The target is a PPOX class F420-dependent oxidoreductase from Actinomycetes.

Target sequence: MNLDADLRRILDGTPIAHLATVLSDGAPHSVPVWIGTEGEHVVILTGPGSQKARNIRRDPRVAISLTPPDNPFMPVIIRGTVVEWVDGDAGWAIVDRIATKYIGGPYSRTDLRVVALIEPDQQSVG

Starting binder sequence: MSGRDRYMVIRAIAQAVADGEFDDAAFAYVQAGFGPAAEEPAIRRFAQRLIEYLARNPELREKLVEEYRRTRSIDAVARLLEEEAGEEIEEMLR

Backbone model:
Amino acid sequence: MNLDADLRRILDGTPIAHLATVLSDGAPHSVPVWIGTEGEHVVILTGPGSQKARNIRRDPRVAISLTPPDNPFMPVIIRGTVVEWVDGDAGWAIVDRIATKYIGGPYSRTDLRVVALIEPDQQSVG
Amino acid sequence: MSGRDRYMVIRAIAQAVADGEFDDAAFAYVQAGFGPAAEEPAIRRFAQRLIEYLARNPELREKLVEEYRRTRSIDAVARLLEEEAGEEIEEMLR
């Protein structure tokens, strides 16, 4: 599914998104994340041992909700599936690009980071 | 940096640890709480230094997780973080 142009513009800004994943018992897990785009994928970055990463490895279905800070009447709703993990140098290139928009510079190498590529199957903007 | 802002940074990071999300989302927790104010250099620097300190201290992170299991209180976790890392926190703040 190609990303809507308004959705891409919002995701390429600095919104705080809320990512929903499924716990091992089927319960929802919802936490704030940074968000961005890579081609036609929605991307999030994560430590490979995080709760969300463990959830996604078991069940790759995800949902995202956010309200853009500059226009709270244009909420973004996305449903999709994590279809690829990007690690290594290619992953860090994406991590650093995302980090630069949120904190003005590259992400610390203290811990490992990987990128989840989300293929959307539903998207709406405002 | 106000004492309230100091505490809210500590609390946001404590919550990321308690949620099992420290490894990726701790900055996002701070930014969710502060909104645009998270861009203030003092807030960003303190959050960054505290996140890096905890990244290097897995034993402390485990103590924070255990505190959450025992109390189910993020404020209790934040208070333990202040107690265990008090000298380091004061150094991060100058």
């Amino acid at each position: 599914m190609n990303l809507d142009a308004d959705l891409r513009r919002i995701l390429d800004g600095t919104p705080i998104a809320h990512l929903a994943t499924v716990l091992s018992d089927g319960a929802p897990h919802s936490v704030p994340v940074w968000i961005g785009t890579e081609g036609e994928h929605v991307v999030i970055l994560t430590g490979p041992g995080s709760q969300k990463a463990r959830n996604i490895r078991r069940d790759p279905r995800v949902a995202i909700s956010l309200t853009p800070p500059d226009n709270p009447f244009m909420p973004v709703i996305i449903r999709g599936t994590v279809v690829e993990w990007v690690d290594g140098d290619a992953g860090w290139a994406i991590v650093d690009r995302i980090a630069t928009k949120y904190i003005g510079g590259p992400y610390s190498r203290t811990d490992l980071r990987v990128v989840a590529l989300i293929e959307p199957d539903q998207q709406s903007v405002g | 940096m106000s004492g309230r802002d100091r505490y809210m940074v500590i609390r946001a990071i404590a919550q990321a640890v308690a949620d099992g999300e420290f490894d990726d989302a701790a900055f996002a927790y701070v930014q969710a709480g502060f909104g645009p104010a998270a861009e203030e250099p003092a807030i960003r620097r303190f959050a960054q230094r505290l996140i890096e300190y905890l990244a290097r201290n897995p034993e402390l992170r485990e103590k924070l997780v255990e505190e959450y299991r025992r109390t189910r209180s993020i404020d209790a976790v934040a208070r333990l973080l202040e107690e265990e890392a008090g000298e380091e926190i004061e150094e991060m703040l100058r």

Every structure and every effect on binding described here comes from computation, not from measurement.

The first mutant, A25P+F27L, is predicted to boost binding. Ala25, in the binder loop leading into helix 2, only grazes target Pro32 and Lys52, whereas proline nestles against target Trp34, Leu45 and Tyr107. In helix 2, Leu27 keeps the phenylalanine's contact with target Trp34 but gives up Ile103 and Tyr107. Proline plausibly fills a hydrophobic patch while stiffening the loop, although the two substitutions cannot be credited separately. This mutant becomes the baseline.

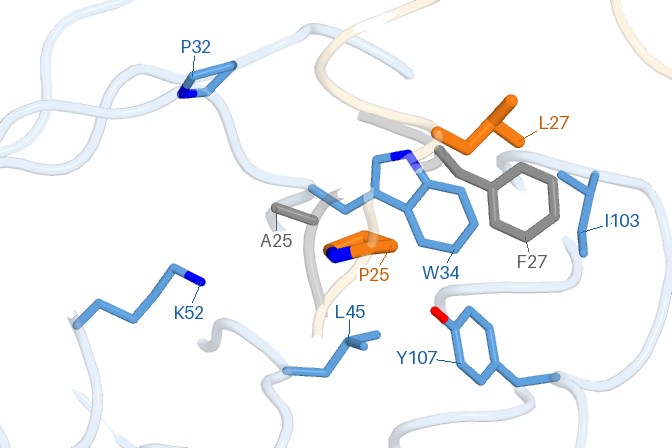
A25P+F27L beside target Trp34, Leu45, Ile103 and Tyr107, with old side chains in gray, new ones in orange and target residues in blue. Each close-up shows one of several predicted models, with close polar atoms joined by dashes; some don't hold up in repeat predictions, and the text doesn't count them.

E21M+A55N is predicted to bind far worse, and the baseline stays. The binder's loop residue Glu21 forms a salt bridge with target Lys52 and hydrogen bonds to His29 and the Lys52 backbone, polar work that methionine cannot do. Ala55, in helix 3, rests against target Thr110. The mutant has no reliable modelled placement, so losing the carboxylate is only the likely cause.

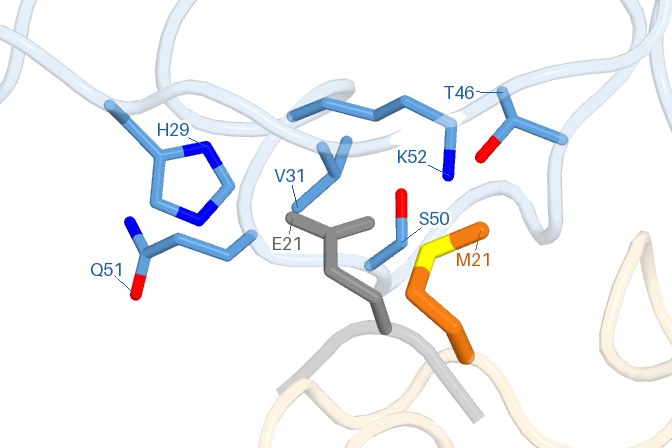
E21M with target His29, Val31, Gln51 and Lys52.

A28V leaves predicted binding about unchanged and is not kept. Ala28, in binder helix 2, touches target Pro32 and Val33, and the larger valine also reaches Ile16 and Trp34. Meanwhile binder Leu27 loses target Trp34 and binder Asp23 stops leaning on target Gly47, so gains and losses may cancel.

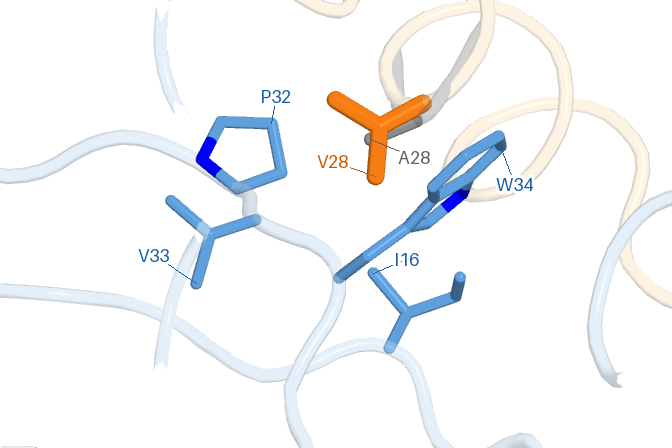
A28V with target Ile16, Pro32, Val33 and Trp34.

E21T+D24E badly underperforms in silico and is discarded. Both original loop residues form salt bridges with target Lys52. Threonine removes one charge, while glutamate carries the other farther from the backbone. Either could disrupt the pairing, but the mutant's position on the target is too uncertain to tell.

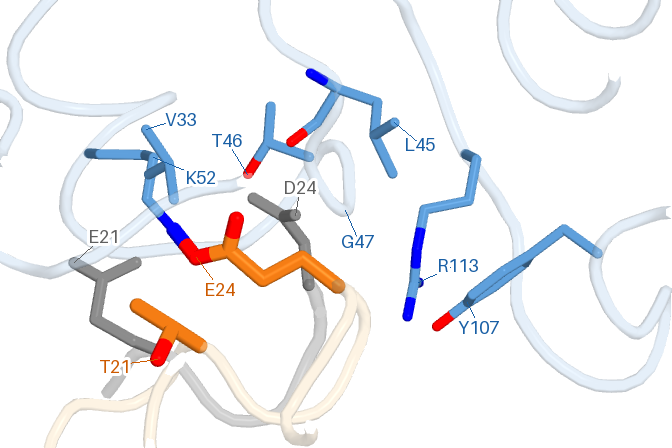
E21T+D24E with target Thr46, Gly47, Lys52 and Arg113.

F22Y+A28P performs about like the baseline in silico and does not replace it. The binder's loop residue Phe22 only brushes target Arg113, and tyrosine makes no lasting contact. Pro28 adds target Trp34 to the alanine's partners, Pro32 and Val33. Binder Asp23 gains hydrogen bonds to the target backbone, but binder Glu21 and Ala32 lose contact with target Gln51 and Pro32, respectively, which suggests another even trade.

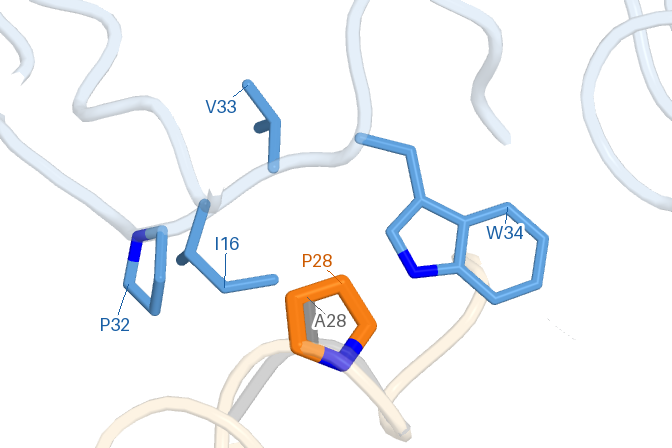
A28P with target Ile16, Pro32, Val33 and Trp34.

D23E is predicted to bind better and becomes the baseline. Both versions of this loop residue use their backbone to hydrogen bond with target Gly47 and Arg113, and glutamate actually loses the aspartate's close packing with Gly47 and Ser50. The longer side chain may place its charge more comfortably, but the contacts do not explain the gain.

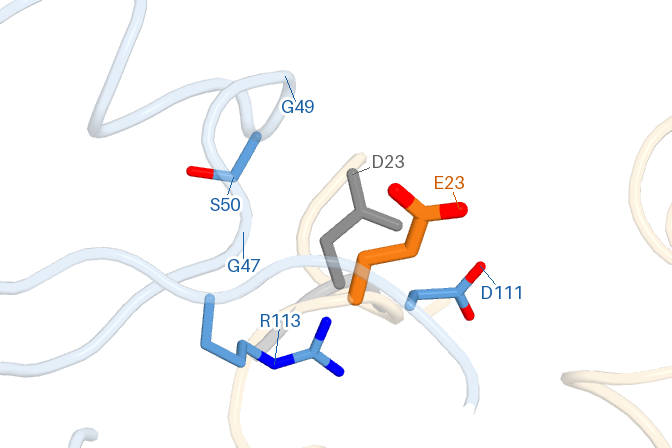
D23E with target Gly47, Gly49, Ser50, Asp111 and Arg113.

On this new baseline, A28V is predicted to diminish binding sharply and is rejected. Valine again touches target Ile16, Pro32, Val33 and Trp34, where alanine now touches only Val33. However, the binder loop loosens: Glu23 loses its backbone hydrogen bond to target Gly47, Asp24 its packing with target Lys52, and Pro25 its contact with target Trp34. A substitution that was neutral earlier is costly here, so its effect seems to depend on the surrounding sequence.

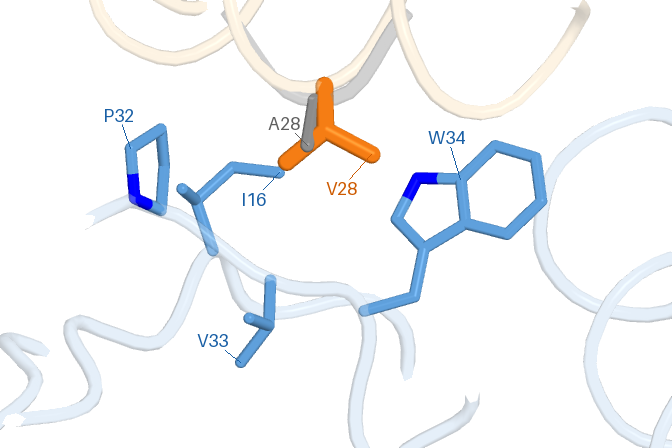
A28V in the Glu23 binder, with target Ile16, Pro32, Val33 and Trp34.

G3A+A28V+F34M outperforms the baseline in silico, and all three substitutions carry forward. Val28 covers the same hydrophobic target patch as before, and binder Asp24 loses packing with target Thr46 and Lys52, but this time the Glu23 backbone bond and the Pro25 contact survive. Neither binder position 3, in helix 1, nor 34, in helix 2, holds a lasting target contact before or after. Since valine alone fared poorly, one or both of its companions must matter, perhaps by stabilizing or repositioning the helices. Alanine, for instance, favors a helix more than glycine does.

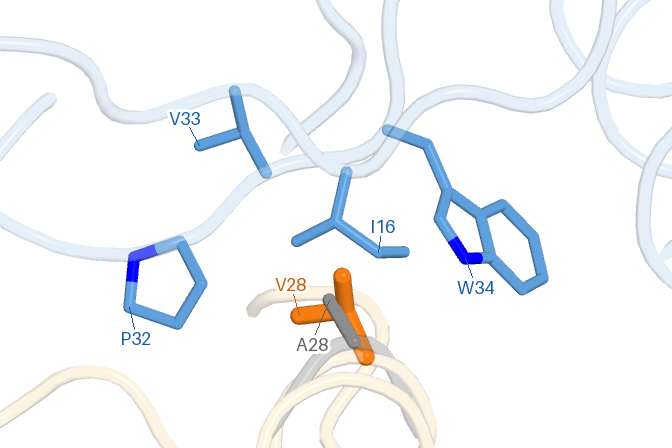
A28V, from G3A+A28V+F34M, with target Ile16, Pro32, Val33 and Trp34.

Q31M is predicted to bind worse and is dropped. Gln31, in binder helix 2, hydrogen bonds to target Trp34. Methionine replaces that bond with nonpolar contacts to target Ile16, Trp34 and Tyr102, and binder Glu23 loses a hydrogen bond to the target Ser50 backbone. Extra hydrophobic contact apparently does not repay the lost polar interactions.

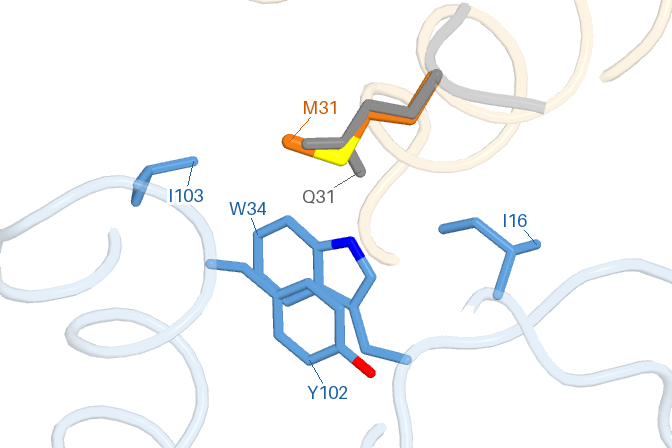
Q31M with target Ile16, Trp34, Tyr102 and Ile103.

D19M underperforms by a wide margin in silico, leaving the baseline in place. Asp19, in binder helix 1, only skims target His29, Val31 and Gln51, and methionine skims His29 and Gln51. Binder Glu23 loses a hydrogen bond to the target Gly49 backbone. These small changes hardly account for so large a drop, though the aspartate may help through its charge or by supporting the adjacent loop.

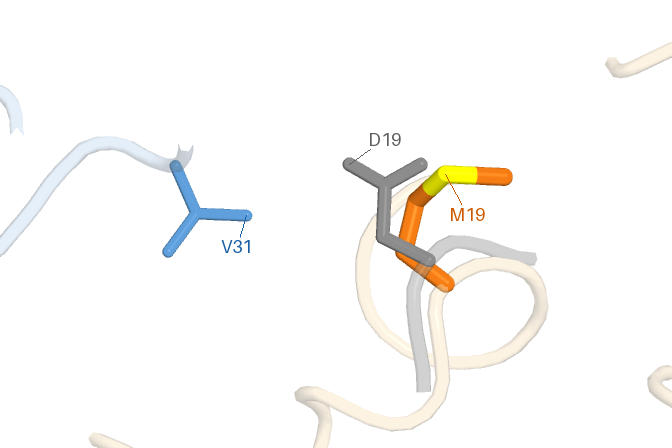
D19M with target Val31.

E23D+V28A makes little difference to predicted binding, so Glu23 and Val28 stay. In this baseline, binder Glu23 hydrogen bonds to the backbone of target Gly49 and Ser50. Aspartate loses those bonds but keeps the main-chain links to target Gly47 and Arg113, while Ala28 gives up target Ile16 and Trp34. The contacts do not show why this costs so little, but neither Glu23 nor Val28 appears indispensable.

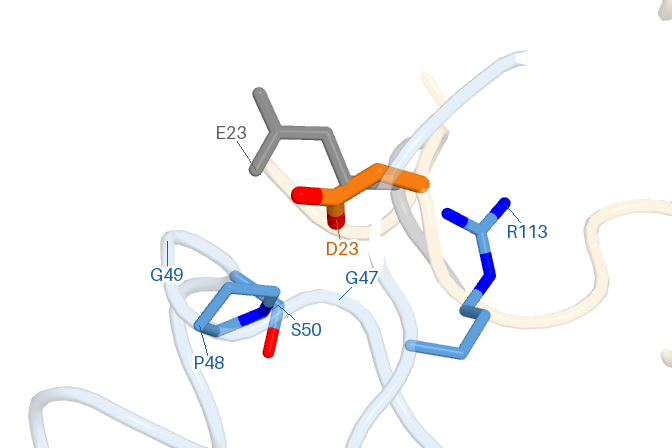
E23D with target Gly47, Gly49, Ser50 and Arg113.

F22Y+V28A is predicted to diminish binding greatly and is set aside. As before, Tyr22 loses the faint touch on target Arg113 and Ala28 withdraws from target Ile16 and Trp34. In addition, binder Glu23 loses hydrogen bonds to target Gly47 and Ser50, and binder Asp24 loses one to target Arg113. Each substitution was tolerated in another pairing, so this combination may be what unsettles the loop.

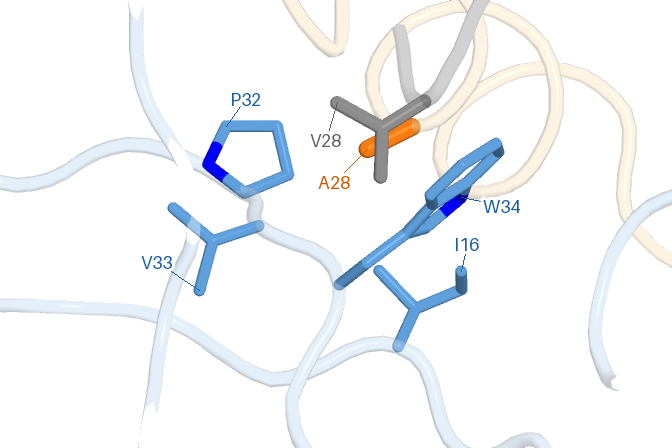
V28A with target Ile16, Pro32, Val33 and Trp34.

R4E+Q48E is predicted to bind much worse and is not adopted. Arg4, in binder helix 1, has no stable target contact, and Gln48, in helix 3, only grazes target Ile103. The mutant cannot be placed on the target with confidence. Making the binder more negative could disturb its fold or its long-range electrostatics, but the contacts offer no explanation.

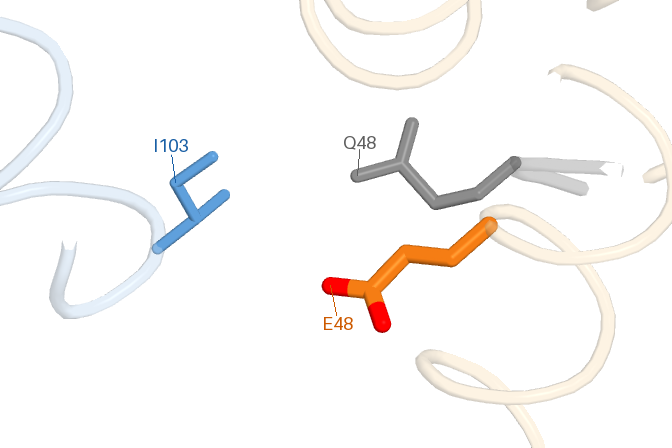
Q48E with target Ile103.

E21N+E23R+V28I falls far short of the baseline in silico and is discarded. The binder shifts position, and neither Asn21 nor Arg23 holds on to the target. Ile28 touches only target Pro32, binder Gly20 loses its backbone bond to target Gln51, and binder Pro25 leaves target Leu45. Removing two acids and adding a positive charge near target Lys52 and Arg113 probably dislodges the loop, though the bulkier isoleucine may contribute.

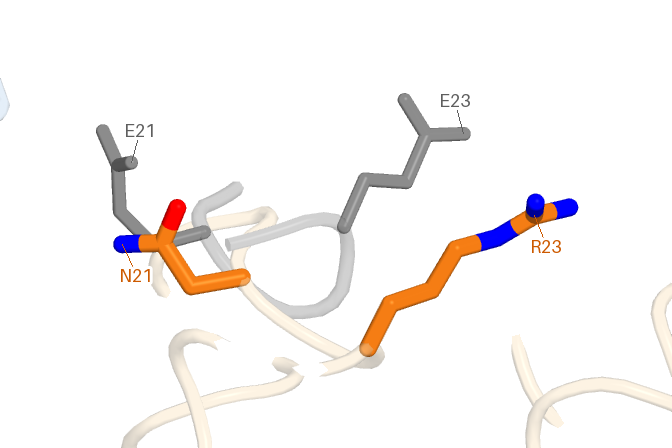
E21N+E23R, with the old binder laid onto the new pose and no target residue close enough to draw.

D19R+E21R+E23H is also predicted to bind far worse, and the baseline stands. It strips three acids from the binder's loop and the end of helix 1, and no dependable complex emerges. Arginine at position 21 would be expected to repel target Lys52, which the glutamate attracts. Every mutant that replaces Glu21 fares badly, although each carries other substitutions too.

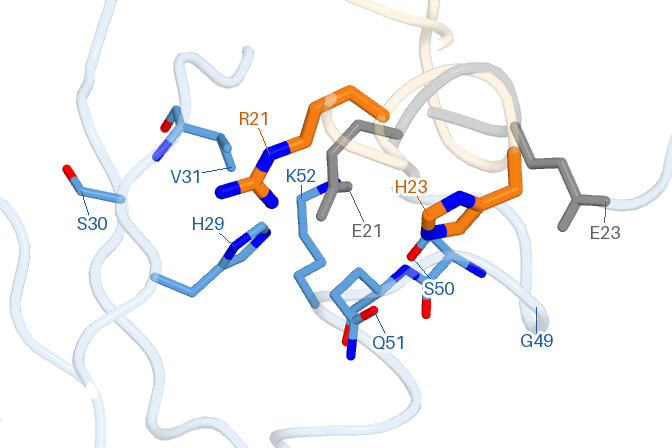
E21R+E23H laid onto the earlier design's pose, with target His29, Gly49, Ser50, Gln51 and Lys52.

L27I+Y29H+Q48M is predicted to diminish binding and is not kept. In binder helix 2, Ile27 still meets target Trp34 and His29 still meets target Pro32, while Met48 in helix 3 loses the slight contact with target Ile103. Binder Glu21 and Asp24 even gain packing, so the contacts leave the decline unexplained. Isoleucine's branching may suit the helix less well, or histidine may cover the proline less fully than tyrosine.

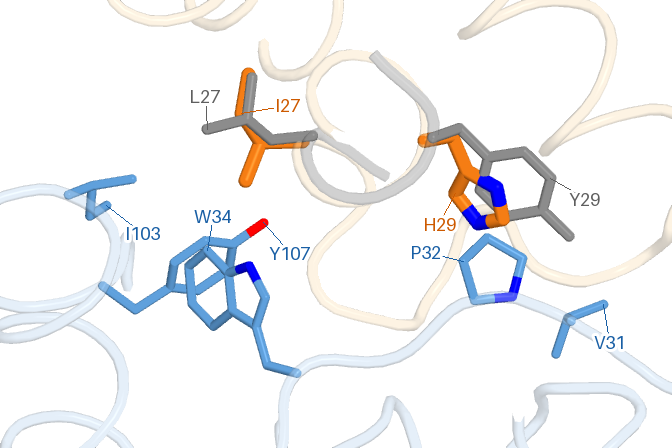
L27I+Y29H with target Val31, Pro32, Trp34 and Ile103.

P25A+L27V+Q31M underperforms severely in silico and is rejected, with no trustworthy placement on the target. All three original binder residues engage target Trp34: Pro25 and Leu27 by packing, and Gln31 by a hydrogen bond. Q31M was already unfavorable alone, and shrinking the other two side chains probably weakens the hold on this tryptophan further.

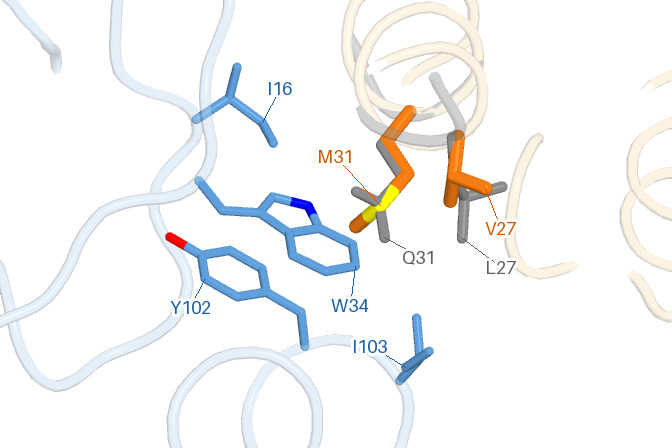
L27V+Q31M with target Ile16, Trp34, Tyr102 and Ile103.

The best design overall is therefore the baseline carrying G3A+D23E+A25P+F27L+A28V+F34M. It is predicted to bind far better than the starting binder, and its interface is modelled with confidence.

Final binder sequence: MSARDRYMVIRAIAQAVADGEFEDPALVYVQAGMGPAAEEPAIRRFAQRLIEYLARNPELREKLVEEYRRTRSIDAVARLLEEEAGEEIEEMLR

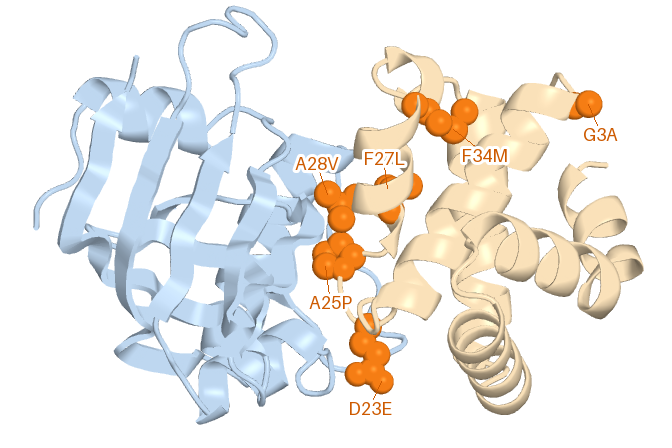
The whole final complex, with the target in pale blue, the binder in pale orange and the side chains that differ from the start as orange spheres.

For this target, the predictions favor an acidic loop followed by a compact hydrophobic surface. Binder Glu21 and Asp24 pair with target Lys52, and the backbone of binder Gly20, Glu23 and Asp24 hydrogen bonds to target Gln51, Gly47 and Arg113. Position 23 does well with an acid, with glutamate ahead in the only direct comparison, and Asp19 is worth keeping despite its light contact.

On the hydrophobic side, the predictions favor binder Pro25 against target Trp34, Leu45 and Tyr107, with Leu27 and a hydrogen-bonding Gln31 also meeting Trp34. Binder Tyr29 and Ala32 cover target Pro32, and binder Arg44 bonds to the target Ile103 backbone. Position 28 suits a small nonpolar residue, with valine part of a gain only alongside G3A+F34M. The changes to avoid are neutral or positive replacements for the loop's acids, methionine at 19 or 31, the acidic pair R4E+Q48E, and added bulk that gains contacts at the expense of the loop's hydrogen bonds.